The target was a UspA domain-containing protein from Annelida.

Target sequence: MATSPANGRVVVIAVDASDNAMSAFKWYLDEVYKKDDFVVICHIPELQTLPLISFKRVGLPVEEWQKMMEEQIAKINELHDKYDFELISKKIPHKIKSEHNKSPGQGIINVAESEKARLIIIGTRGLDLVRRTVLGSVSDYVVHHSKIPVLVCPKIEN

Starting minibinder: QRDRDEREFRRRYRRLIRDFRRRIREILRRFRDNGDPEEIQEALFDARIDFANEQRELKQEERRRR

Computed backbone of the complex, before any changes:
């Protein structure tokens, strides 16, 4: 084992709008980051389906649909700007990728494989109060299906 | 200089919105022509994500010029 590689590793960090995702990201910066890491911020948005039946039956009000779509797009951009700002301020080379996938976990794996990532970082989900596990459905899927090492970061209590 | 750059940014931004709205209308036209609903939803997802990425790139270009 000897030296760190001159070229950094590629690290995929899966994010969404939650505080848990931001906590996982900051923990990576504090505890996992290696000099020359290249960070890929991976976002698989959960976008609202549009009411196609209403369009066919009564004629959809185009302005209402456009407003709905624009609001969802603004939320995507707000999220991207948040992570972009953090990485720029620390001078960490990175890219941000949003991609559609019906299976968010598979979307994360696909991005990690295409980017030749050495590590996937994902936070837990704080949404499922019935489940007592640390893993949400997306992180559970990634852990079970990834051939790339996965670091699951639970919410760290202050 | 600055006025020219700002006018160019607004022009590109308006074009981006116009192209997005045209893309949506074309997708919905395919649905009226008995397009598969699942295929239409996928196209609408793709259009929204593509627009978000294009909008972000345009805003980043404007920020670099400041």
């Amino acid at each position: 084992m000897a030296t760190s590689p001159a070229n950094g590793r590629v690290v995929v960090i899966a994010v969404d709008a939650s505080d848990n995702a931001m906590s996982a990201f900051k923990w990576y910066l504090d505890e996992v980051y290696k000099k020359d890491d290249f960070v890929v911020i991976c976002h698989i948005p959960e976008l609202q389906t549009l009411p196609l039946i209403s369009f066919k039956r009564v004629g959809l009000p185009v302005e209402e649909w456009q407003k709905m779509m624009e609001e969802q797009i603004a939320k995507i951009n707000e999220l991207h700007d948040k992570y972009d700002f953090e990485l720029i301020s620390k001078k960490i080379p990175h890219k941000i990728k949003s991609e559609h996938n019906k299976s968010p976990g598979q979307g994360i794996i696909n991005v990690a494989e295409s980017e030749k990532a050495r590590l996937i970082i994902i936070g837990t989900r704080g949404l499922d109060l019935v489940r007592r596990t640390v893993l949400g459905s997306v992180s559970d899927y990634v852990v079970h299906h990834s051939k790339i090492p996965v670091l699951v970061c639970p919410k760290i209590e202050n | 200089q600055r006025d020219r750059d700002e006018r160019e940014f607004r022009r590109r931004y308006r074009r981006l919105i116009r192209d997005f709205r045209r893309r949506i209308r074309e997708i919905l036209r395919r649905f009226r022509d008995n397009g598969d609903p699942e295929e239409i939803q996928e196209a609408l997802f793709d259009a929204r994500i593509d627009f978000a990425n294009e909008q972000r790139e345009l805003k980043q270009e404007e920020r670099r010029r400041r």

All structures and binding effects described here were computed, not measured.

The first candidate carried p.Phe31Tyr in binder helix 1, where the phenylalanine lay against target Leu52, Phe55 and Lys56. The mutation was predicted to be tolerated, and the starting design remained the incumbent. Tyrosine kept the same neighbours, suggesting that its hydroxyl added little.

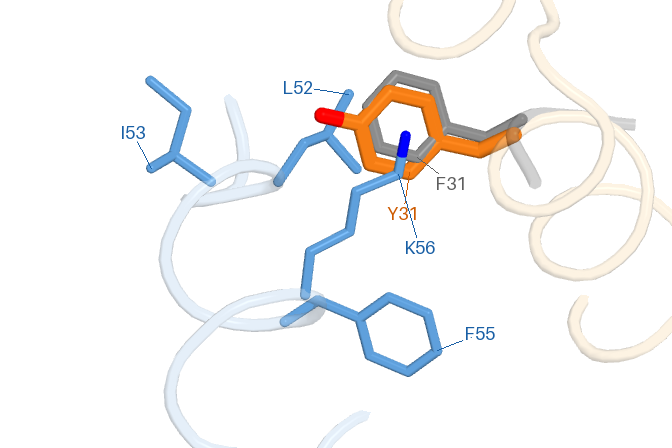
Binder p.Phe31Tyr, with the old side chain gray, the new one orange, and target Leu52, Ile53, Phe55 and Lys56 blue. Throughout, dashed lines are the polar contacts of just the one model drawn; the discussion ignores those that don't recur across predictions.

In helix 2, p.Glu38Asp shortened a side chain that formed a salt bridge with target Lys102. Predicted binding hardly changed, and the incumbent stayed. Aspartate made no lasting contact, so this bridge was probably dispensable.

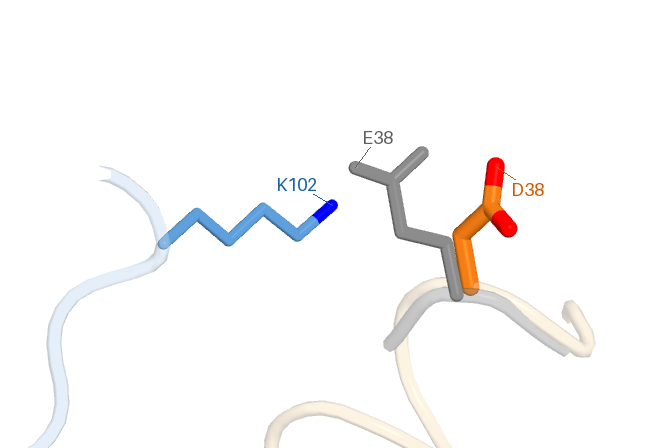
Binder p.Glu38Asp beside target Lys102.

The next candidate paired p.Ile24Tyr in helix 1 with p.Asn34Gln in the loop. Isoleucine had rested on target Met69, while asparagine only grazed Lys56. The calculation disfavored the pair, which was dropped. Neither new residue could be placed reliably, leaving the cause unclear.

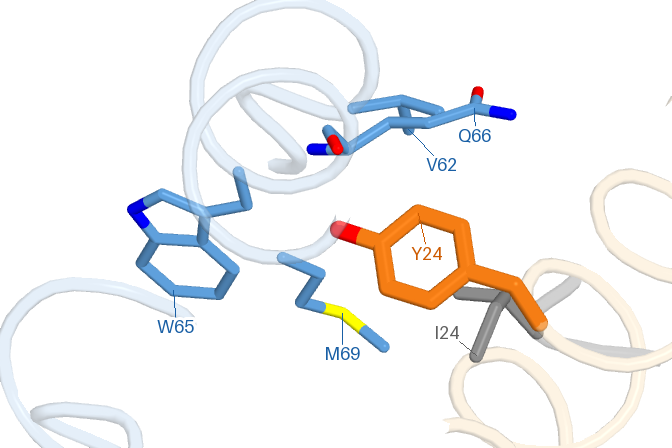
Binder p.Ile24Tyr with target Val62, Trp65, Gln66 and Met69.

Mutations p.Gln41Val and p.Asn53Tyr came together in helix 2. Glutamine had touched target Thr49 and Leu52 and hydrogen-bonded to the Leu50 backbone; asparagine just brushed target Ser98. The modelled interface deteriorated, and neither was kept. Valine retained only Leu52, and tyrosine found no steady partner. Valine's side chain cannot hydrogen-bond, which may have contributed, although the two effects were not separated.

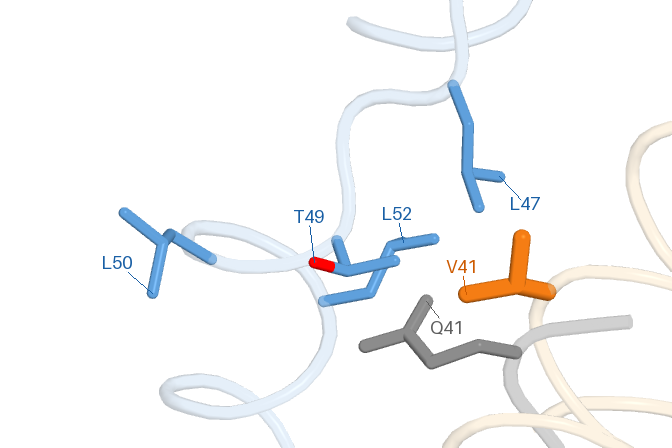
Binder p.Gln41Val with target Leu47, Thr49, Leu50 and Leu52.

Two helix 2 arginines changed with p.Arg48Gln and p.Arg56Glu. The first had contacted target Leu47, Met69 and Ile73 and hydrogen-bonded to Gln72 and the backbone of the target's own Gln48. The second had hydrogen-bonded to target His80 and touched Ile96. This candidate was predicted to boost binding greatly and became the incumbent. Binder Gln48 kept all but the backbone bond, and Glu56 held His80 despite the nearby acidic target residues Asp81 and Asp84. Binder Lys59 gained a salt bridge to Asp81. A neutral residue may have suited the largely nonpolar surroundings of position 48, but this comparison alone could not assign credit.

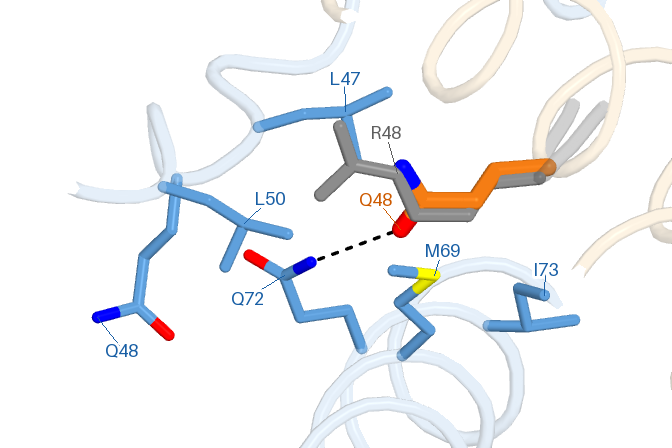
Binder p.Arg48Gln among target Leu47, Gln48, Met69, Gln72 and Ile73.

On this background, p.Phe31Tyr was tried again, the phenylalanine now touching target Leu52, Lys56 and Leu60. The calculation was indifferent, so phenylalanine stayed. Tyrosine hydrogen-bonded to the target backbone at Leu52 and Ile53 but left Leu60, perhaps an even trade.

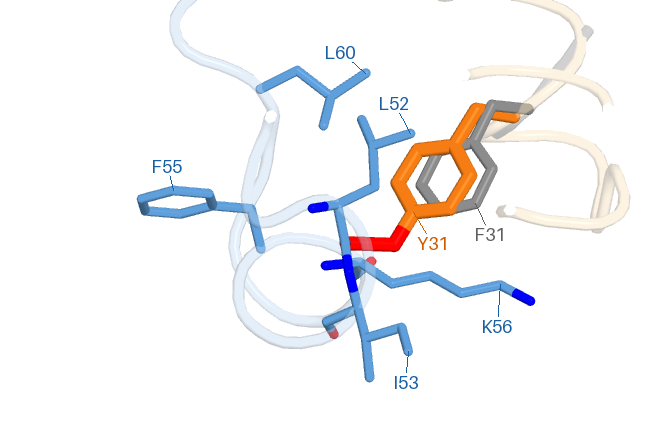
Binder p.Phe31Tyr with target Leu52, Ile53, Lys56 and Leu60.

Mutation p.Asp46Glu lengthened a helix 2 residue that scarcely reached target His100. It was predicted to be tolerated but was not adopted. Glutamate had no stable contact, as might be expected of a peripheral position, although binder Glu42 gained a salt bridge to target Lys102.

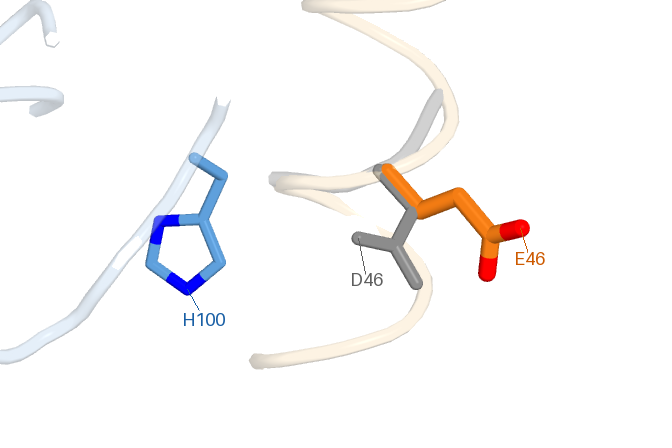
Binder p.Asp46Glu near target His100.

Farther along helix 2, p.Gln55Lys was combined with p.Arg63Ala. Glutamine had leaned on target Asn77; arginine had formed salt bridges with target Asp81 and Asp84 and touched Ile88. Predicted binding diminished, and the incumbent stood. Lysine still met Asn77, but alanine reached nothing, and binder Glu56 lost target His80. Removing a positive charge from beside the acidic patch was a plausible cause, though not an isolated one.

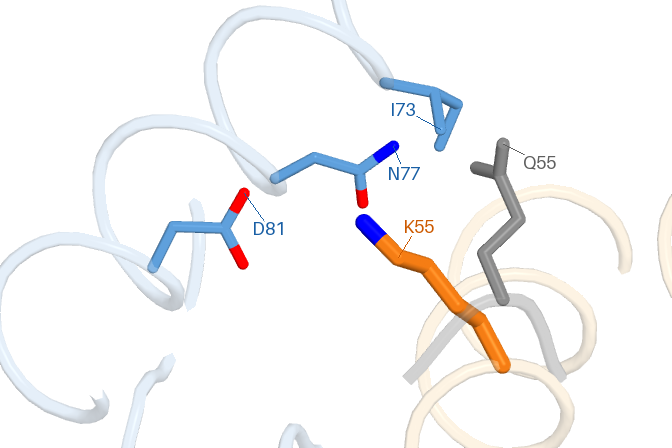
Binder p.Gln55Lys with target Ile73, Asn77 and Asp81.

In helix 1, p.Leu28Ile altered a leucine nestled against target Leu60, Val62 and Trp65. The modelled interface was about as good as before, and leucine was retained. Isoleucine kept Val62 and Trp65, apparently enough cover for this hydrophobic patch.

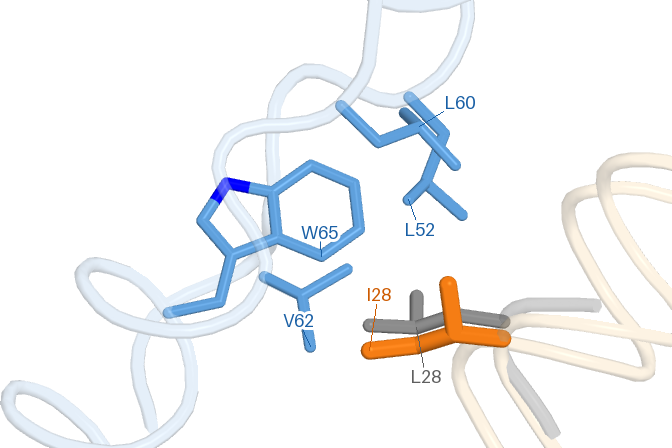
Binder p.Leu28Ile with target Leu52, Leu60, Val62 and Trp65.

Mutation p.Phe45Lys replaced a helix 2 ring that sat against target Leu47, Gln48 and His100. It was predicted to be severely damaging and was discarded. Lysine still reached Leu47 and His100, but binder helix 1 lost contacts with target Val62 and Gln66. A flexible, charged chain probably made a poor substitute for a broad aromatic face.

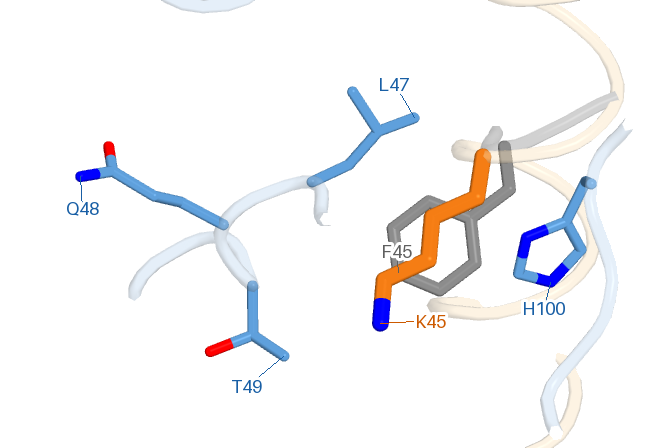
Binder p.Phe45Lys with target Leu47, Gln48, Thr49 and His100.

Near the start of helix 2, p.Pro37Leu changed a proline in contact with target Ile53. The calculation disfavored it, so proline stayed. Leucine met target Leu52 instead. Either that shift or the loss of proline's rigidity, often useful where a helix begins, could have been responsible.

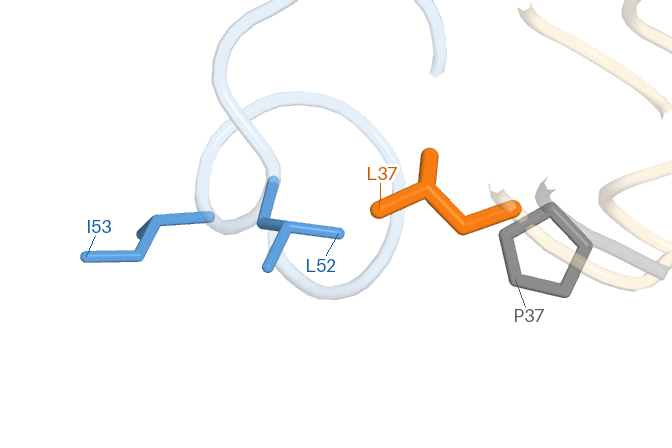
Binder p.Pro37Leu beside target Leu52 and Ile53.

The reversion p.Glu56Arg removed the glutamate that hydrogen-bonded to target His80 close to Asp81 and Asp84. The modelled interface deteriorated, and glutamate was kept. Arginine held His80 and added packing and a backbone hydrogen bond at target Ile96, but binder Gln60 lost its bond to Asp84 and binder Arg63 left target Ile88. These losses may have outweighed the local gains; charge alone would have suggested the opposite result.

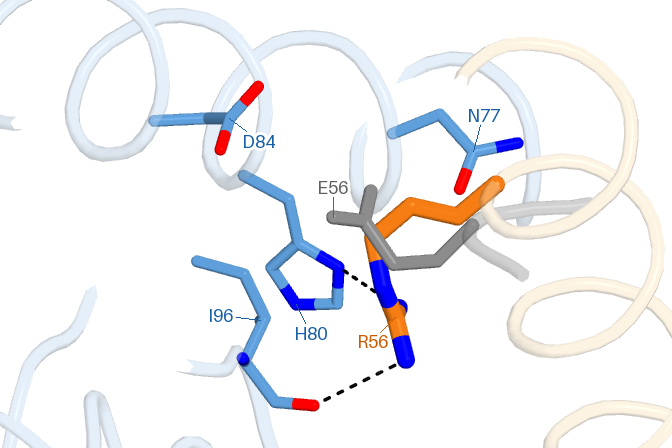
Binder p.Glu56Arg with target Asn77, His80, Asp84 and Ile96.

Another candidate joined p.Phe31Tyr to p.Gln48Arg. Phenylalanine had contacted target Leu52, Lys56 and Leu60, while glutamine lay against target Leu47, Met69 and Ile73 and hydrogen-bonded to Gln72. The pair was predicted to diminish binding and was set aside. Tyrosine exchanged Leu60 for target Phe55, and arginine regained its bond to the target Gln48 backbone. Since tyrosine alone had been neutral, arginine was the likelier cause, despite its extra bond.

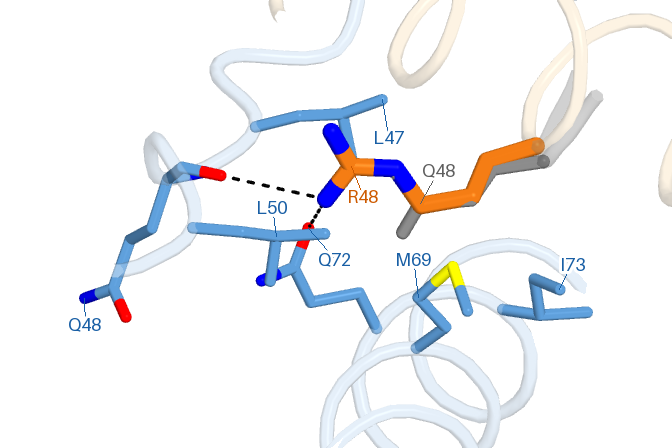
Binder p.Gln48Arg with target Leu47, Gln48, Met69, Gln72 and Ile73.

The same glutamine was replaced when p.Gln48Arg accompanied p.Arg64Ala, at a helix 2 position with no persistent target contact. This candidate was disfavored by the calculation, leaving the incumbent in place. Binder Arg48 again added the backbone bond, and alanine touched nothing. The repetition pointed to position 48, possibly through the cost of confining a charge among nonpolar side chains.

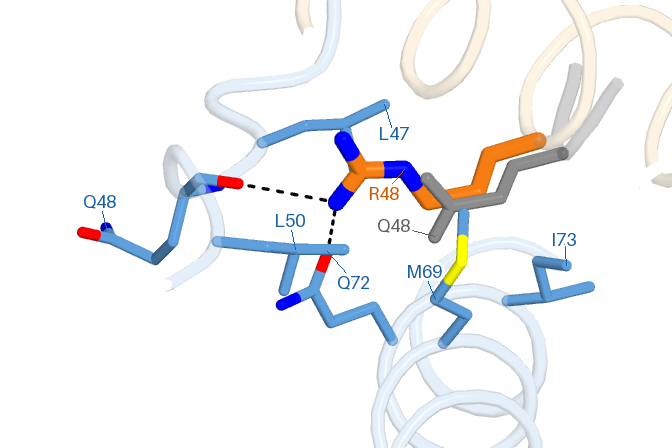
Binder p.Gln48Arg amid target Leu47, Gln48, Leu50, Met69, Gln72 and Ile73.

Mutation p.Gln48Asn shortened the binder amide lying among target Leu47, Met69, Gln72 and Ile73. Predicted binding diminished sharply, and glutamine stayed. Asparagine kept the latter three and bonded to the Met69 backbone, but lost Leu47, while binder Arg21 and Ile24 parted from target Gln66. Reach therefore seemed to matter as well as neutrality.

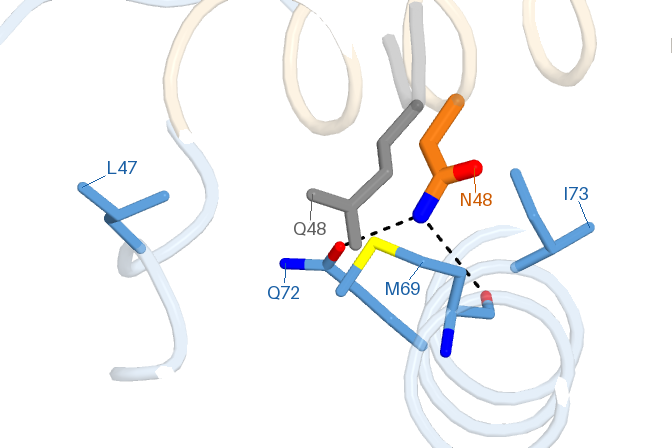
Binder p.Gln48Asn with target Leu47, Met69, Gln72 and Ile73.

In helix 2, p.Phe51Leu replaced a ring resting on target Ile73. The modelled interface improved greatly, making this candidate the incumbent. Leucine touched the same residue. Elsewhere, binder Asn34, Glu42 and Glu56 gained contacts with target Lys56, Lys102 and Ile96, respectively, while binder Gln48 lost its bond to target Gln72. The smaller side chain may have let the helices settle better, since the local contact did not explain the gain.

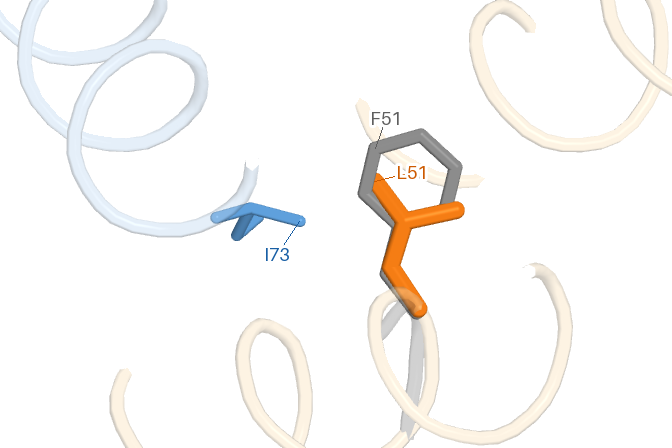
Binder p.Phe51Leu beside target Ile73.

Mutations p.Phe45Tyr and p.Ala52Leu enlarged two helix 2 residues, the first touching target Leu47, Gln48 and His100, the second target Ile76. They were predicted to be tolerated and were not carried forward. Tyrosine traded target Gln48 for a hydrogen bond to Thr49, and leucine added target Ile73 and Ser98. Contacts lost by binder Phe31, Arg32 and Asn34 may have offset these additions.

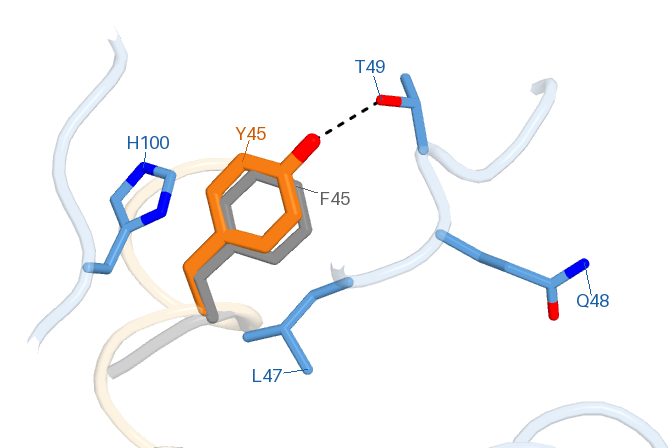
Binder p.Phe45Tyr with target Leu47, Gln48, Thr49 and His100.

The best design carried p.Arg48Gln, p.Phe51Leu and p.Arg56Glu. The calculation strongly favored it over the start and modelled its interface with confidence.

Final sequence: QRDRDEREFRRRYRRLIRDFRRRIREILRRFRDNGDPEEIQEALFDAQIDLANEQEELKQEERRRR

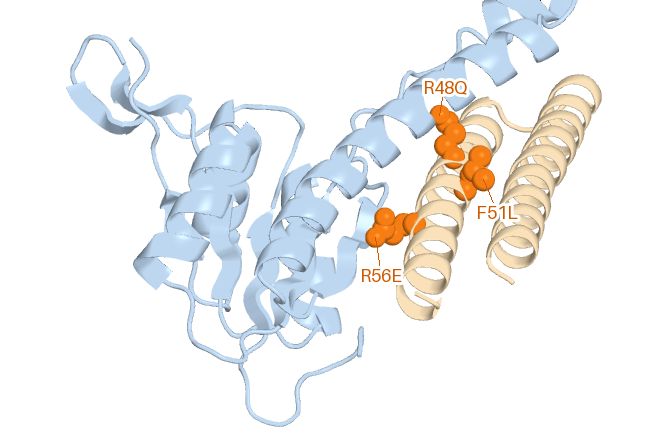
The final complex, with the target pale blue, the binder pale orange and the side chains differing from the start as orange spheres.

Overall, the predictions favored a binder whose helix 2 covered target Leu47, Met69, Ile73 and His100 with uncharged side chains of suitable size: an aromatic ring at 45, glutamine at 48 and leucine rather than phenylalanine at 51, alongside the unvaried Ile49. In helix 1, a branched hydrophobic residue at 28 and an aromatic one at 31 suited the target stretch from Leu52 to Trp65. Proline was preferred to leucine at binder position 37, and glutamate to arginine at 56. Binder Ile24, Gln41 and Arg63 also seemed worth preserving, although that evidence came only from paired mutations.

The calculations argued most strongly against lysine at 45 and asparagine at 48, and by inference against arginine at 48. Conservative changes at 38 and 46 made little difference, and an added hydrogen bond was no guarantee of better predicted binding.